The target is a G domain-containing protein from Porphyromonas, and the sequence used here may be just one domain of it. Its binding site runs along a helix bearing both hydrophobic and charged side chains, with a neighbouring strand and the loop that joins them.

Target sequence: MEKKEKKVIIGLWGPGGKGKSTTLNLLIELLGGTRRKGDQRVRLTYREKKIAITTYGDDKWQLQRNVDFFNEESCDIYVTATRTSGGSVVELEKFEKKIGAEIIWISKSSSTSYQELINERQAETIKDVLDSVIDEWE

Starting binder, an 83-residue minibinder: SKVKEIKKQIRKAERNYRRESRKILRKLKRKLRKYKKAGLGGAEKRAKSKKAYNKTLDDMDKLEQAEATEMQKLLDELAAAEA

A model of the two together, with the target as the first chain:
Amino acid sequence: MEKKEKKVIIGLWGPGGKGKSTTLNLLIELLGGTRRKGDQRVRLTYREKKIAITTYGDDKWQLQRNVDFFNEESCDIYVTATRTSGGSVVELEKFEKKIGAEIIWISKSSSTSYQELINERQAETIKDVLDSVIDEWE
Amino acid sequence: SKVKEIKKQIRKAERNYRRESRKILRKLKRKLRKYKKAGLGGAEKRAKSKKAYNKTLDDMDKLEQAEATEMQKLLDELAAAEA
Repeated sequence: MEKKEKKVIIGLWGPGGKGKSTTLNLLIELLGGTRRKGDQRVRLTYREKKIAITTYGDDKWQLQRNVDFFNEESCDIYVTATRTSGGSVVELEKFEKKIGAEIIWISKSSSTSYQELINERQAETIKDVLDSVIDEWE
Repeated sequence: SKVKEIKKQIRKAERNYRRESRKILRKLKRKLRKYKKAGLGGAEKRAKSKKAYNKTLDDMDKLEQAEATEMQKLLDELAAAEA
């Protein structure tokens, strides 16, 4: 019997303080987990897929900790925040190569007075991307 | 009233965003499917397919930014009308 290893990484990239962690906490809630105000790392099951989510990732060190978390238990889908460029991106790209996955990059949207709604809409968008990936897996 | 009209415009902008975003996400699903299949056709086909789905993600980013800009304007107008 052949074990099919289909793995996807989603990177929510953008400047610090633009709502990446809030968006990913809202995503956790949409997938049946518990939303928190601060940073968190979770593993959850959604549509029979194991999904690991880290809500922060603004520098190399945070991404290394996130990758350590990802390496603790094999998952089907990995989701993390990163900055626009630099060490956090490089560390996620190293992980991509290591596990033979593909990163789907989603740019963080921001607004001075519409930010809360944008975060909600982006969480819904990321969920729709996850659903599309899972749909294509069978 | 002025407030009522602005609130109506806000609801309209939200409906327009949902309609346009659904179109883009449907297109993204097709591009992601093509990208997965292009891996069977070699590196050049994979690179072209990746460029295509990245273009669709750029379209989504542009829509989200346009929505944020329009909503910022409407919310500012609403605040002024309610003052």

All structures and outcomes here come from computation, and no affinity has been measured.

The binder lays two helices against the site. From the first, Glu14 and Tyr17 meet the target's Arg121, and Leu32 rests on its Ile104. From the second, Glu67 pairs with that same arginine, while Ala68, Met71 and Leu75 cover the target's Ile118 and Tyr114. Each round makes replacements in the binder and is compared with the parent sequence, the best design up to that point.

The first round changes Leu28 to Val and Leu32 to Ile, and the binder is predicted to bind far less readily. In the parent, Leu28 grazes the target's Val129 and Leu32 lies against Ile104; the variant cannot be placed reliably. Both new side chains branch at the beta carbon, which helices tolerate less well than leucine, so the cost may lie in backbone preference as well as fit.

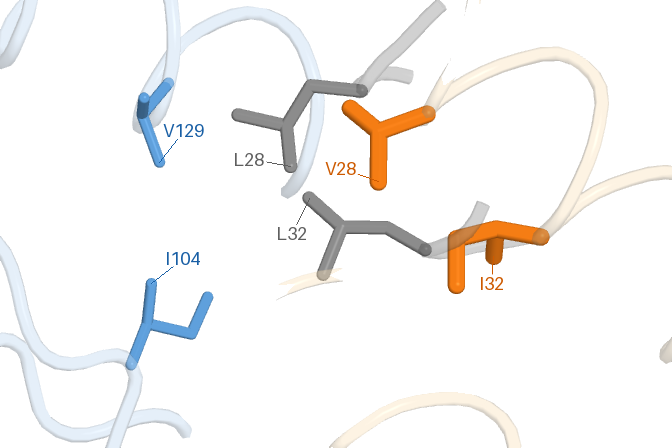
Leu28 to Val and Leu32 to Ile, overlaid on the earlier pose near target Ile104 and Val129, with old side chains gray, new ones orange and target residues blue. Here and below, any dashes link polar atoms that lie close in one sampled model; only those that persist from model to model count as bonds in the text.

Round two takes Tyr17 to Trp, Leu28 to Asn and Gln72 to Ser. Predicted affinity worsens. Tyr17 lies against the target's Arg121, Leu28 brushes Val129, and Gln72 hydrogen-bonds to Thr112 and Ser113. With no dependable model of the new complex, the larger ring, the lost hydrophobic group and the shorter polar side chain all remain suspects.

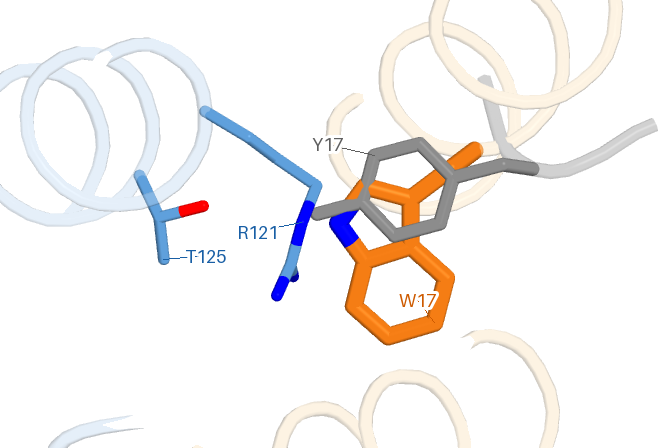
Tyr17 to Trp, with target Arg121 and Thr125.

For Glu14 to Ile, Leu32 to Asp and Arg33 to Tyr, the computed verdict is greatly reduced binding. The variant's position on the target is uncertain, but the chemistry suggests reasons. Glu14 and Arg33 form salt bridges with the target's Arg121 and Glu136, which neutral side chains cannot do, and Asp32 puts a charge where leucine covered the hydrophobic Ile104.

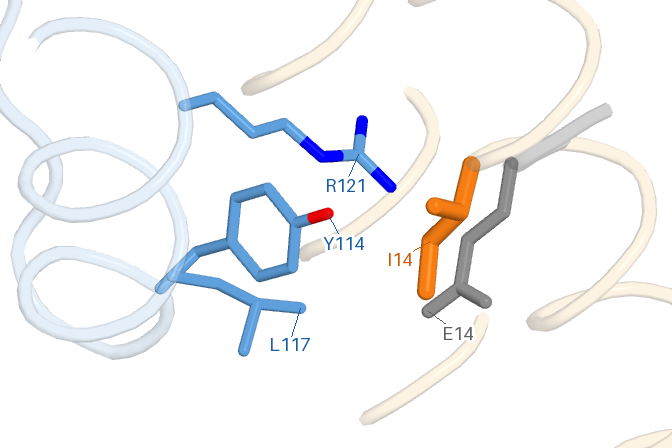
Glu14 to Ile, overlaid on the earlier pose, with target Tyr114, Leu117 and Arg121.

With Leu25 to Lys, Tyr35 to Phe and Gln65 to Asn, the binder is expected to bind far more readily. Leu25 merely rests on the target's Asp128, whereas lysine keeps that contact, adds a salt bridge and hydrogen-bonds to Thr125. Phe35 gives up the tyrosine's hold on Glu102, and Asn65 stays marginal. Elsewhere, the binder's Tyr53 gains contact with Ile104, while its Lys29 and Arg33 lose their salt bridges. Answering an acid with a base is an appealing explanation, though the lysine is not tested alone. All three replacements enter the parent sequence.

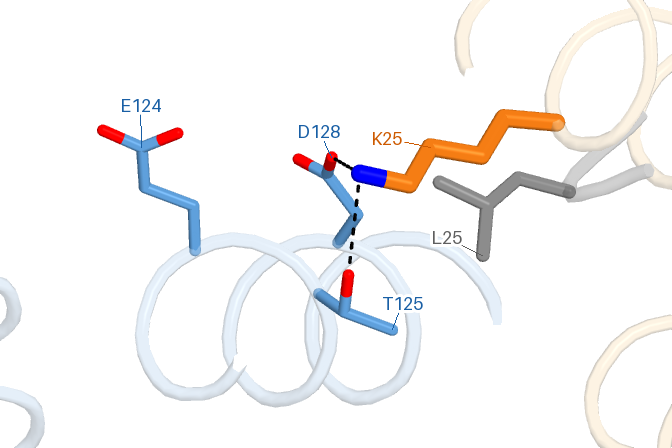
Leu25 to Lys, with target Glu124, Thr125 and Asp128.

Round five combines Lys50 to Glu, Leu57 to Val and Glu67 to Gly. Modelled affinity falls sharply, and no trustworthy arrangement emerges. In the parent, Leu57 sits against the target's Ile106, while Lys50 only skims Glu102 and Glu67 skims Tyr114 and Arg121. Valine may fall short of the strand, Glu50 may repel Glu102, and glycine may loosen the helix.

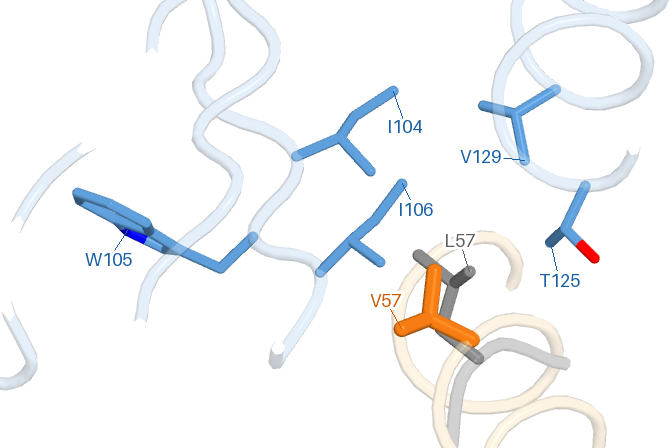
Leu57 to Val, with target Ile104, Trp105, Ile106, Thr125 and Val129.

The prediction for Ser49 to Arg, Leu57 to Pro and Glu67 to Ser is much weaker binding. Arg49 loses the serine's hydrogen bond to the target's Glu136, although Ser67 gains one to Arg121. Pro57 still meets Ile106, but the binder's Tyr53, a turn away, lets go of Val129, Ser132 and Val133. Proline cannot donate a backbone hydrogen bond, so a distorted helix is a plausible cause.

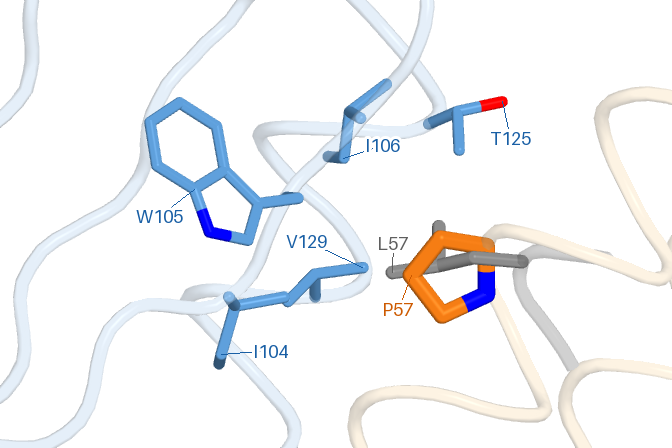
Leu57 to Pro, with target Ile104, Trp105, Ile106, Thr125 and Val129.

Round seven changes only Tyr17 to Phe, and the binder is predicted to bind far more readily. Either ring lies against the target's Arg121, a common partner for aromatic side chains, so the hydroxyl appears dispensable. The binder's Arg18 gains a salt bridge to Glu124, despite nearing the like charge of Arg121, and its Met60 settles on Thr125, while Ser49 and Tyr53 lose hydrogen bonds to Glu136. The smaller ring may allow better seating, though the contacts do not clearly explain so large a gain. Phe17 is carried forward.

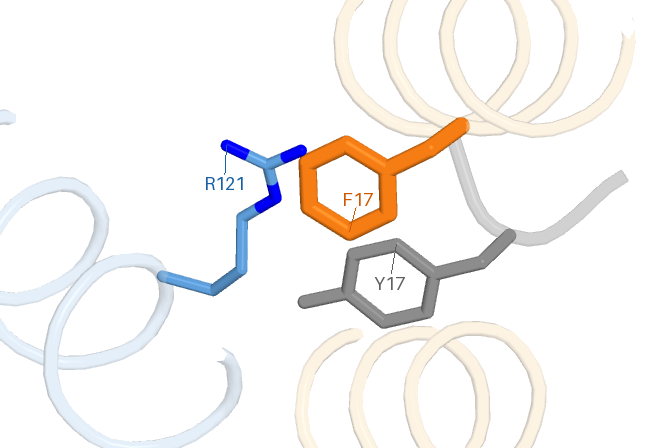
Tyr17 to Phe, with target Arg121.

Next come Lys36 to Arg, Gly39 to Arg and Glu64 to Asn. Computed affinity is maintained. Arg36 trades a hydrogen bond to the target's Glu138 backbone for a salt bridge with Glu136, and Arg39 reaches from a previously unengaged loop position to Glu102. Asn64 stays on Arg121 but loses the hydrogen bond to Thr125. The binder's Phe17 and Tyr53 also shed contacts, perhaps cancelling the gains, and the parent stands.

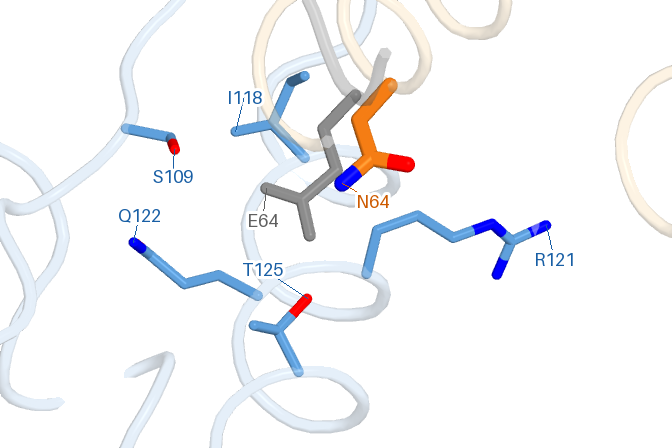
Glu64 to Asn, with target Ser109, Ile118, Arg121, Gln122 and Thr125.

For Glu67 to Gly alone, the modelled verdict is greatly reduced binding. In this parent, the glutamate lies on the target's Leu117 and forms a salt bridge with Arg121. Glycine can do neither and makes a helix more flexible, and the variant has no reliable placement. This parent evidently depends on the side chain.

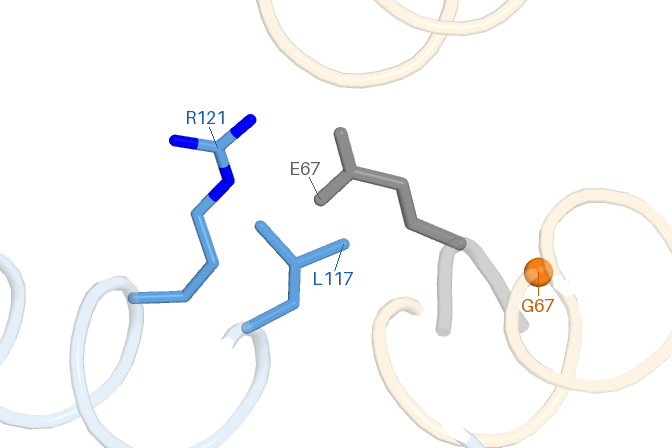
Glu67 to Gly, overlaid on the earlier pose, with target Leu117 and Arg121.

After Arg33 to Lys, Met60 to Lys and Asn65 to His, the binder is expected to bind about as before. Position 33 has little contact either way. Lys60 keeps the methionine's place on the target's Thr125 and adds a salt bridge to Asp128. His65 covers Ser109 and Ile118, which asparagine only grazes, and hydrogen-bonds to the Ser110 backbone. The contacts do not show why these additions bring no gain, and none is kept.

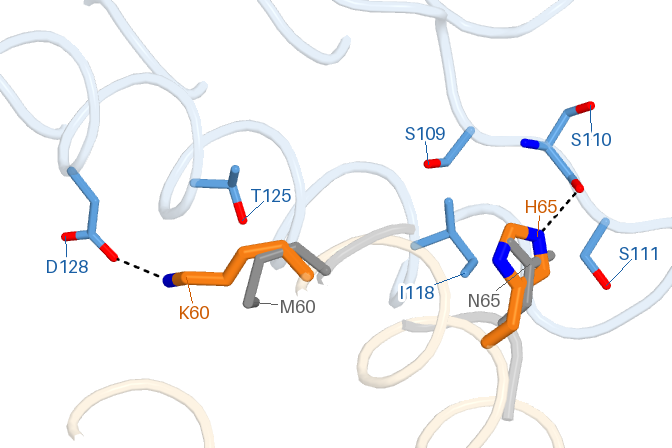
Asn65 to His and Met60 to Lys, with target Ser109, Ser110, Ser111, Ile118, Thr125 and Asp128.

Round eleven pairs Met60 to Lys with Glu64 to Asn. Predicted affinity improves, although the contacts hardly change. Lys60 rests on the target's Thr125, now without the salt bridge, and Asn64 reproduces the glutamate's contact with Arg121 and hydrogen bond to Thr125. The binder's Gln72 gains contact with Ser113. Adding a positive charge and removing a negative one may suit this largely acidic helix, but each replacement has also appeared in a neutral round, so the credit belongs to the pair. Both join the parent sequence.

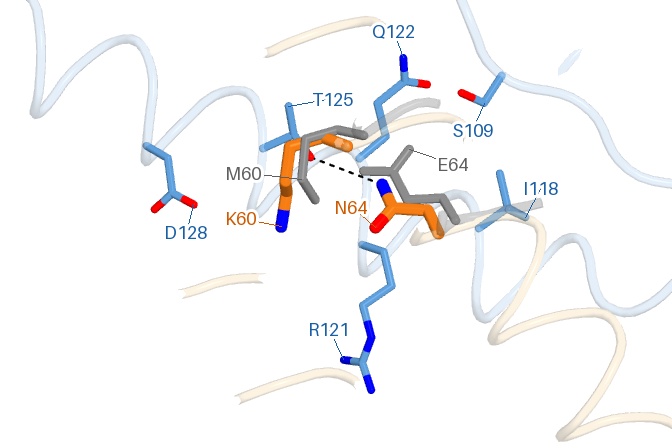
Glu64 to Asn and Met60 to Lys, with target Ser109, Ile118, Arg121, Gln122, Thr125 and Asp128.

The computed verdict on Thr69 to Ser is essentially unchanged binding. Threonine hydrogen-bonds to the target's Ser113, while serine makes only glancing contact. That bond seems to contribute little, perhaps because water can substitute for it, and the parent retains Thr69.

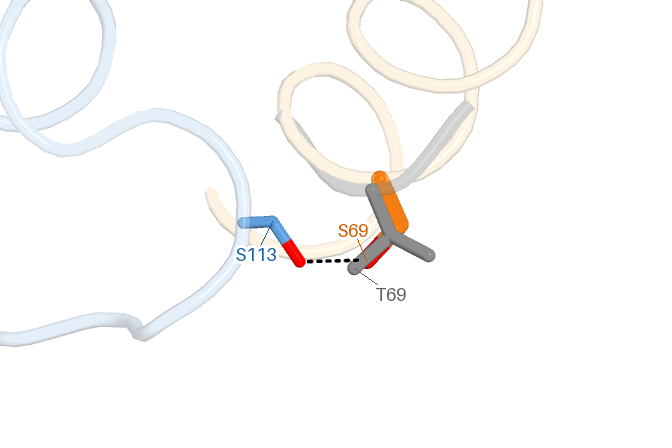
Thr69 to Ser, with target Ser113.

With Lys36 to Arg, Asn65 to His and Glu67 to Gly, the binder is predicted to bind much as before. Arg36 turns a slight contact with the target's Glu136 into a salt bridge, and His65 engages Tyr114 and Ile118. Gly67 forfeits the contact with Leu117 and the bridge to Arg121, but the binder's Ala68 now meets Leu117 and Tyr114. The replacement that was so costly in round nine is tolerated here, possibly through this repacking or the altered parent. The parent stays the same.

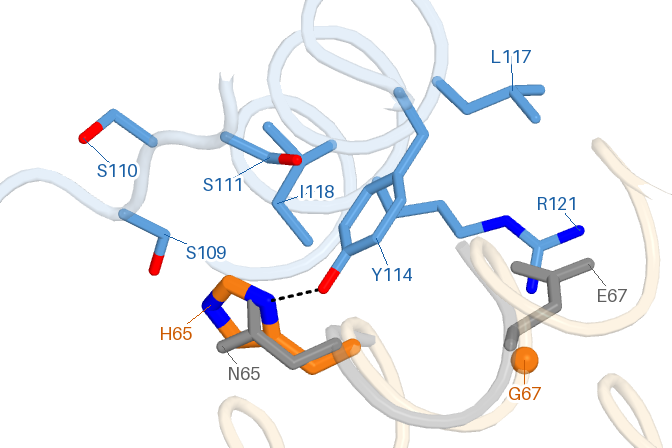
Asn65 to His and Glu67 to Gly, with target Ser109, Ser110, Ser111, Tyr114, Leu117, Ile118 and Arg121.

Round fourteen makes Lys36 to Arg and Gly39 to Arg. Modelled affinity holds steady, so neither is adopted. Where lysine only skims the target, Arg36 bridges to Glu102 and Glu136 and lies on Val133, and Arg39 adds contact with Glu102. Meanwhile, the binder's Tyr53 loosens from Val129 and Ser132. As in round eight, gains at the edge seem to be paid for nearer the middle.

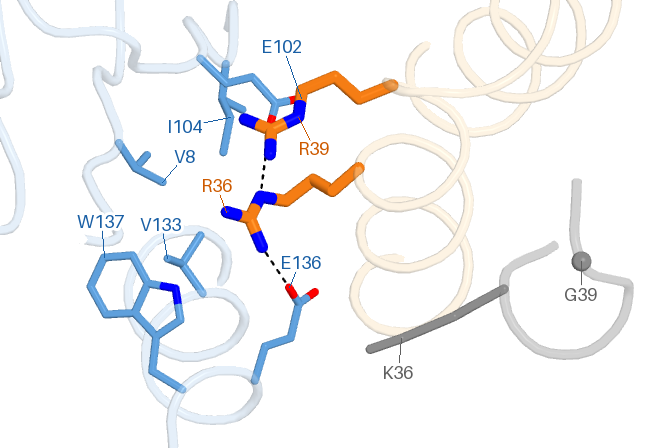
Lys36 to Arg and Gly39 to Arg, with the old binder overlaid on the new pose, near target Glu102, Ile104, Val133 and Glu136.

For Asn65 to His with Thr69 to Ser, the prediction is unchanged binding. Histidine reaches further than asparagine, covering the target's Ser109, Tyr114 and Ile118, and Ser69 meets Tyr114 instead of bonding to Ser113. However, the binder's Met71 leaves Tyr114 and its Glu67 leaves Leu117. Contacts appear to be redistributed without net benefit, and the parent stands.

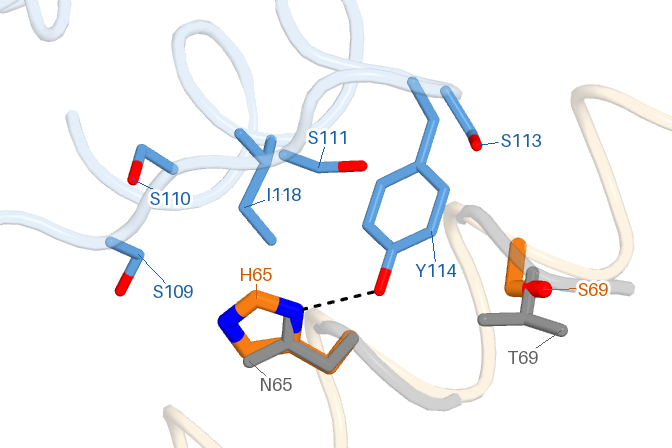
Asn65 to His and Thr69 to Ser, with target Ser109, Ser110, Ser111, Ser113, Tyr114 and Ile118.

Given Lys36 to Arg and Thr69 to Ser, the binder is expected to bind about as readily as its parent, which is retained. Arg36 gains the salt bridge to the target's Glu136, and Ser69 loses the hydrogen bond to Ser113. Since Ser69 alone is neutral, the new bridge probably adds little as well.

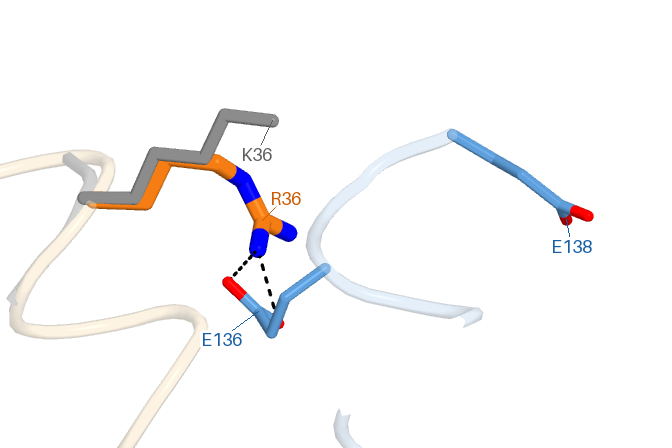
Lys36 to Arg, with target Glu136 and Glu138.

Round seventeen brings Lys25 to Arg, Asp61 to Leu and Glu67 to Asp. Computed affinity drops steeply. Arg25 still touches the target's Asp128 but, despite its charge, loses the salt bridge. Leu61 exchanges a hydrogen bond to Ser109 for contact with Gln122, and the shorter Asp67 holds Arg121 but no longer covers Leu117. The binder's Tyr53 also slips from Val129 and Ser132. No single cause is isolated, but conserving charge need not conserve geometry.

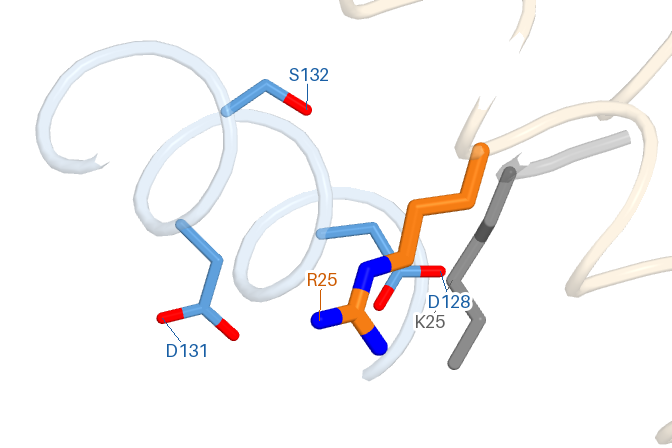
Lys25 to Arg, with target Asp128, Asp131 and Ser132.

The modelled verdict on Arg33 to Lys, Lys36 to Arg and Asn65 to His is little change in binding. Lys33 gives up a faint contact with the target's Glu136, and Arg36 forms a salt bridge there. His65 again engages Tyr114 and Ile118, while the binder's Met71 and Ala68 respectively lose them, suggesting that these side chains compete for the same surface. None of the replacements is kept.

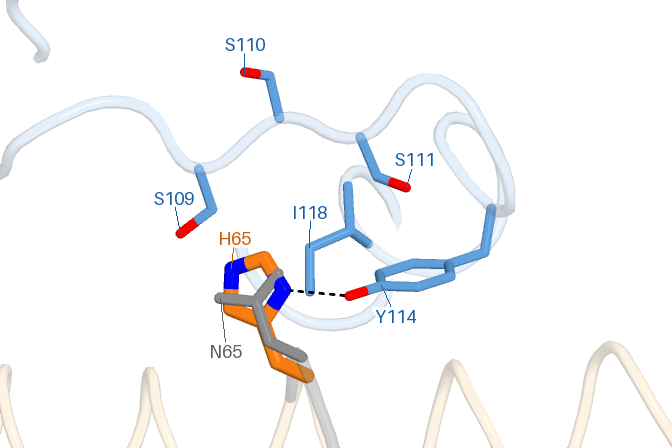
Asn65 to His, with target Ser109, Ser110, Ser111, Tyr114 and Ile118.

The best design is therefore the one from round eleven, carrying Tyr17 to Phe, Leu25 to Lys, Tyr35 to Phe, Met60 to Lys, Glu64 to Asn and Gln65 to Asn. It is predicted to bind far better than the starting binder, and its interface is modelled with confidence.

Final binder: SKVKEIKKQIRKAERNFRRESRKIKRKLKRKLRKFKKAGLGGAEKRAKSKKAYNKTLDDKDKLNNAEATEMQKLLDELAAAEA

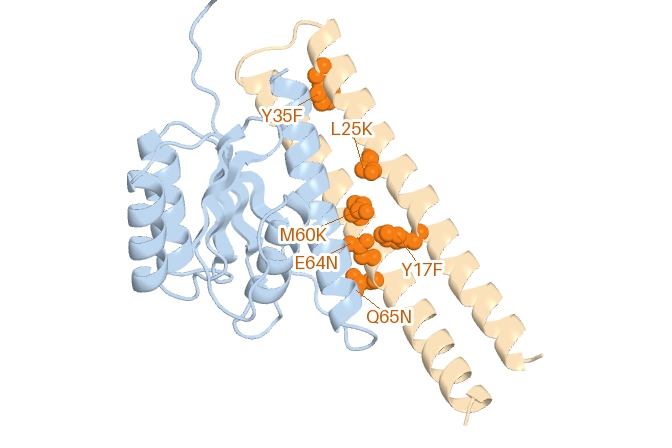
The whole final complex, with the target pale blue, the binder pale orange and side chains that differ from the start as orange spheres.

For this target, the predictions favor a binder that surrounds Arg121 with a phenylalanine ring at position 17, an asparagine at 64 and a glutamate at 67 long enough to cover Leu117 too. Along the target's helix, they favor Lys25 paired with Asp128 and Lys60 resting on Thr125, with Arg18 facing Glu124. The binder's Tyr53 covers Val129 and Ser132, its Leu57 meets Ile106, and its Ala68, Met71 and Leu75 supply nonpolar contact with Ile118 and Tyr114, while Asp61 hydrogen-bonds to Ser109.

The predictions argue for keeping leucine at binder positions 28, 32 and 57 and for leaving Lys25 and Asp61 in place, although these were only altered in combination. They discourage proline within the second helix, and glycine at 67 is a risk that depends on its surroundings. Extra arginines aimed at the target's Glu102 and Glu136, or a histidine at binder position 65, add contacts without improving predicted binding.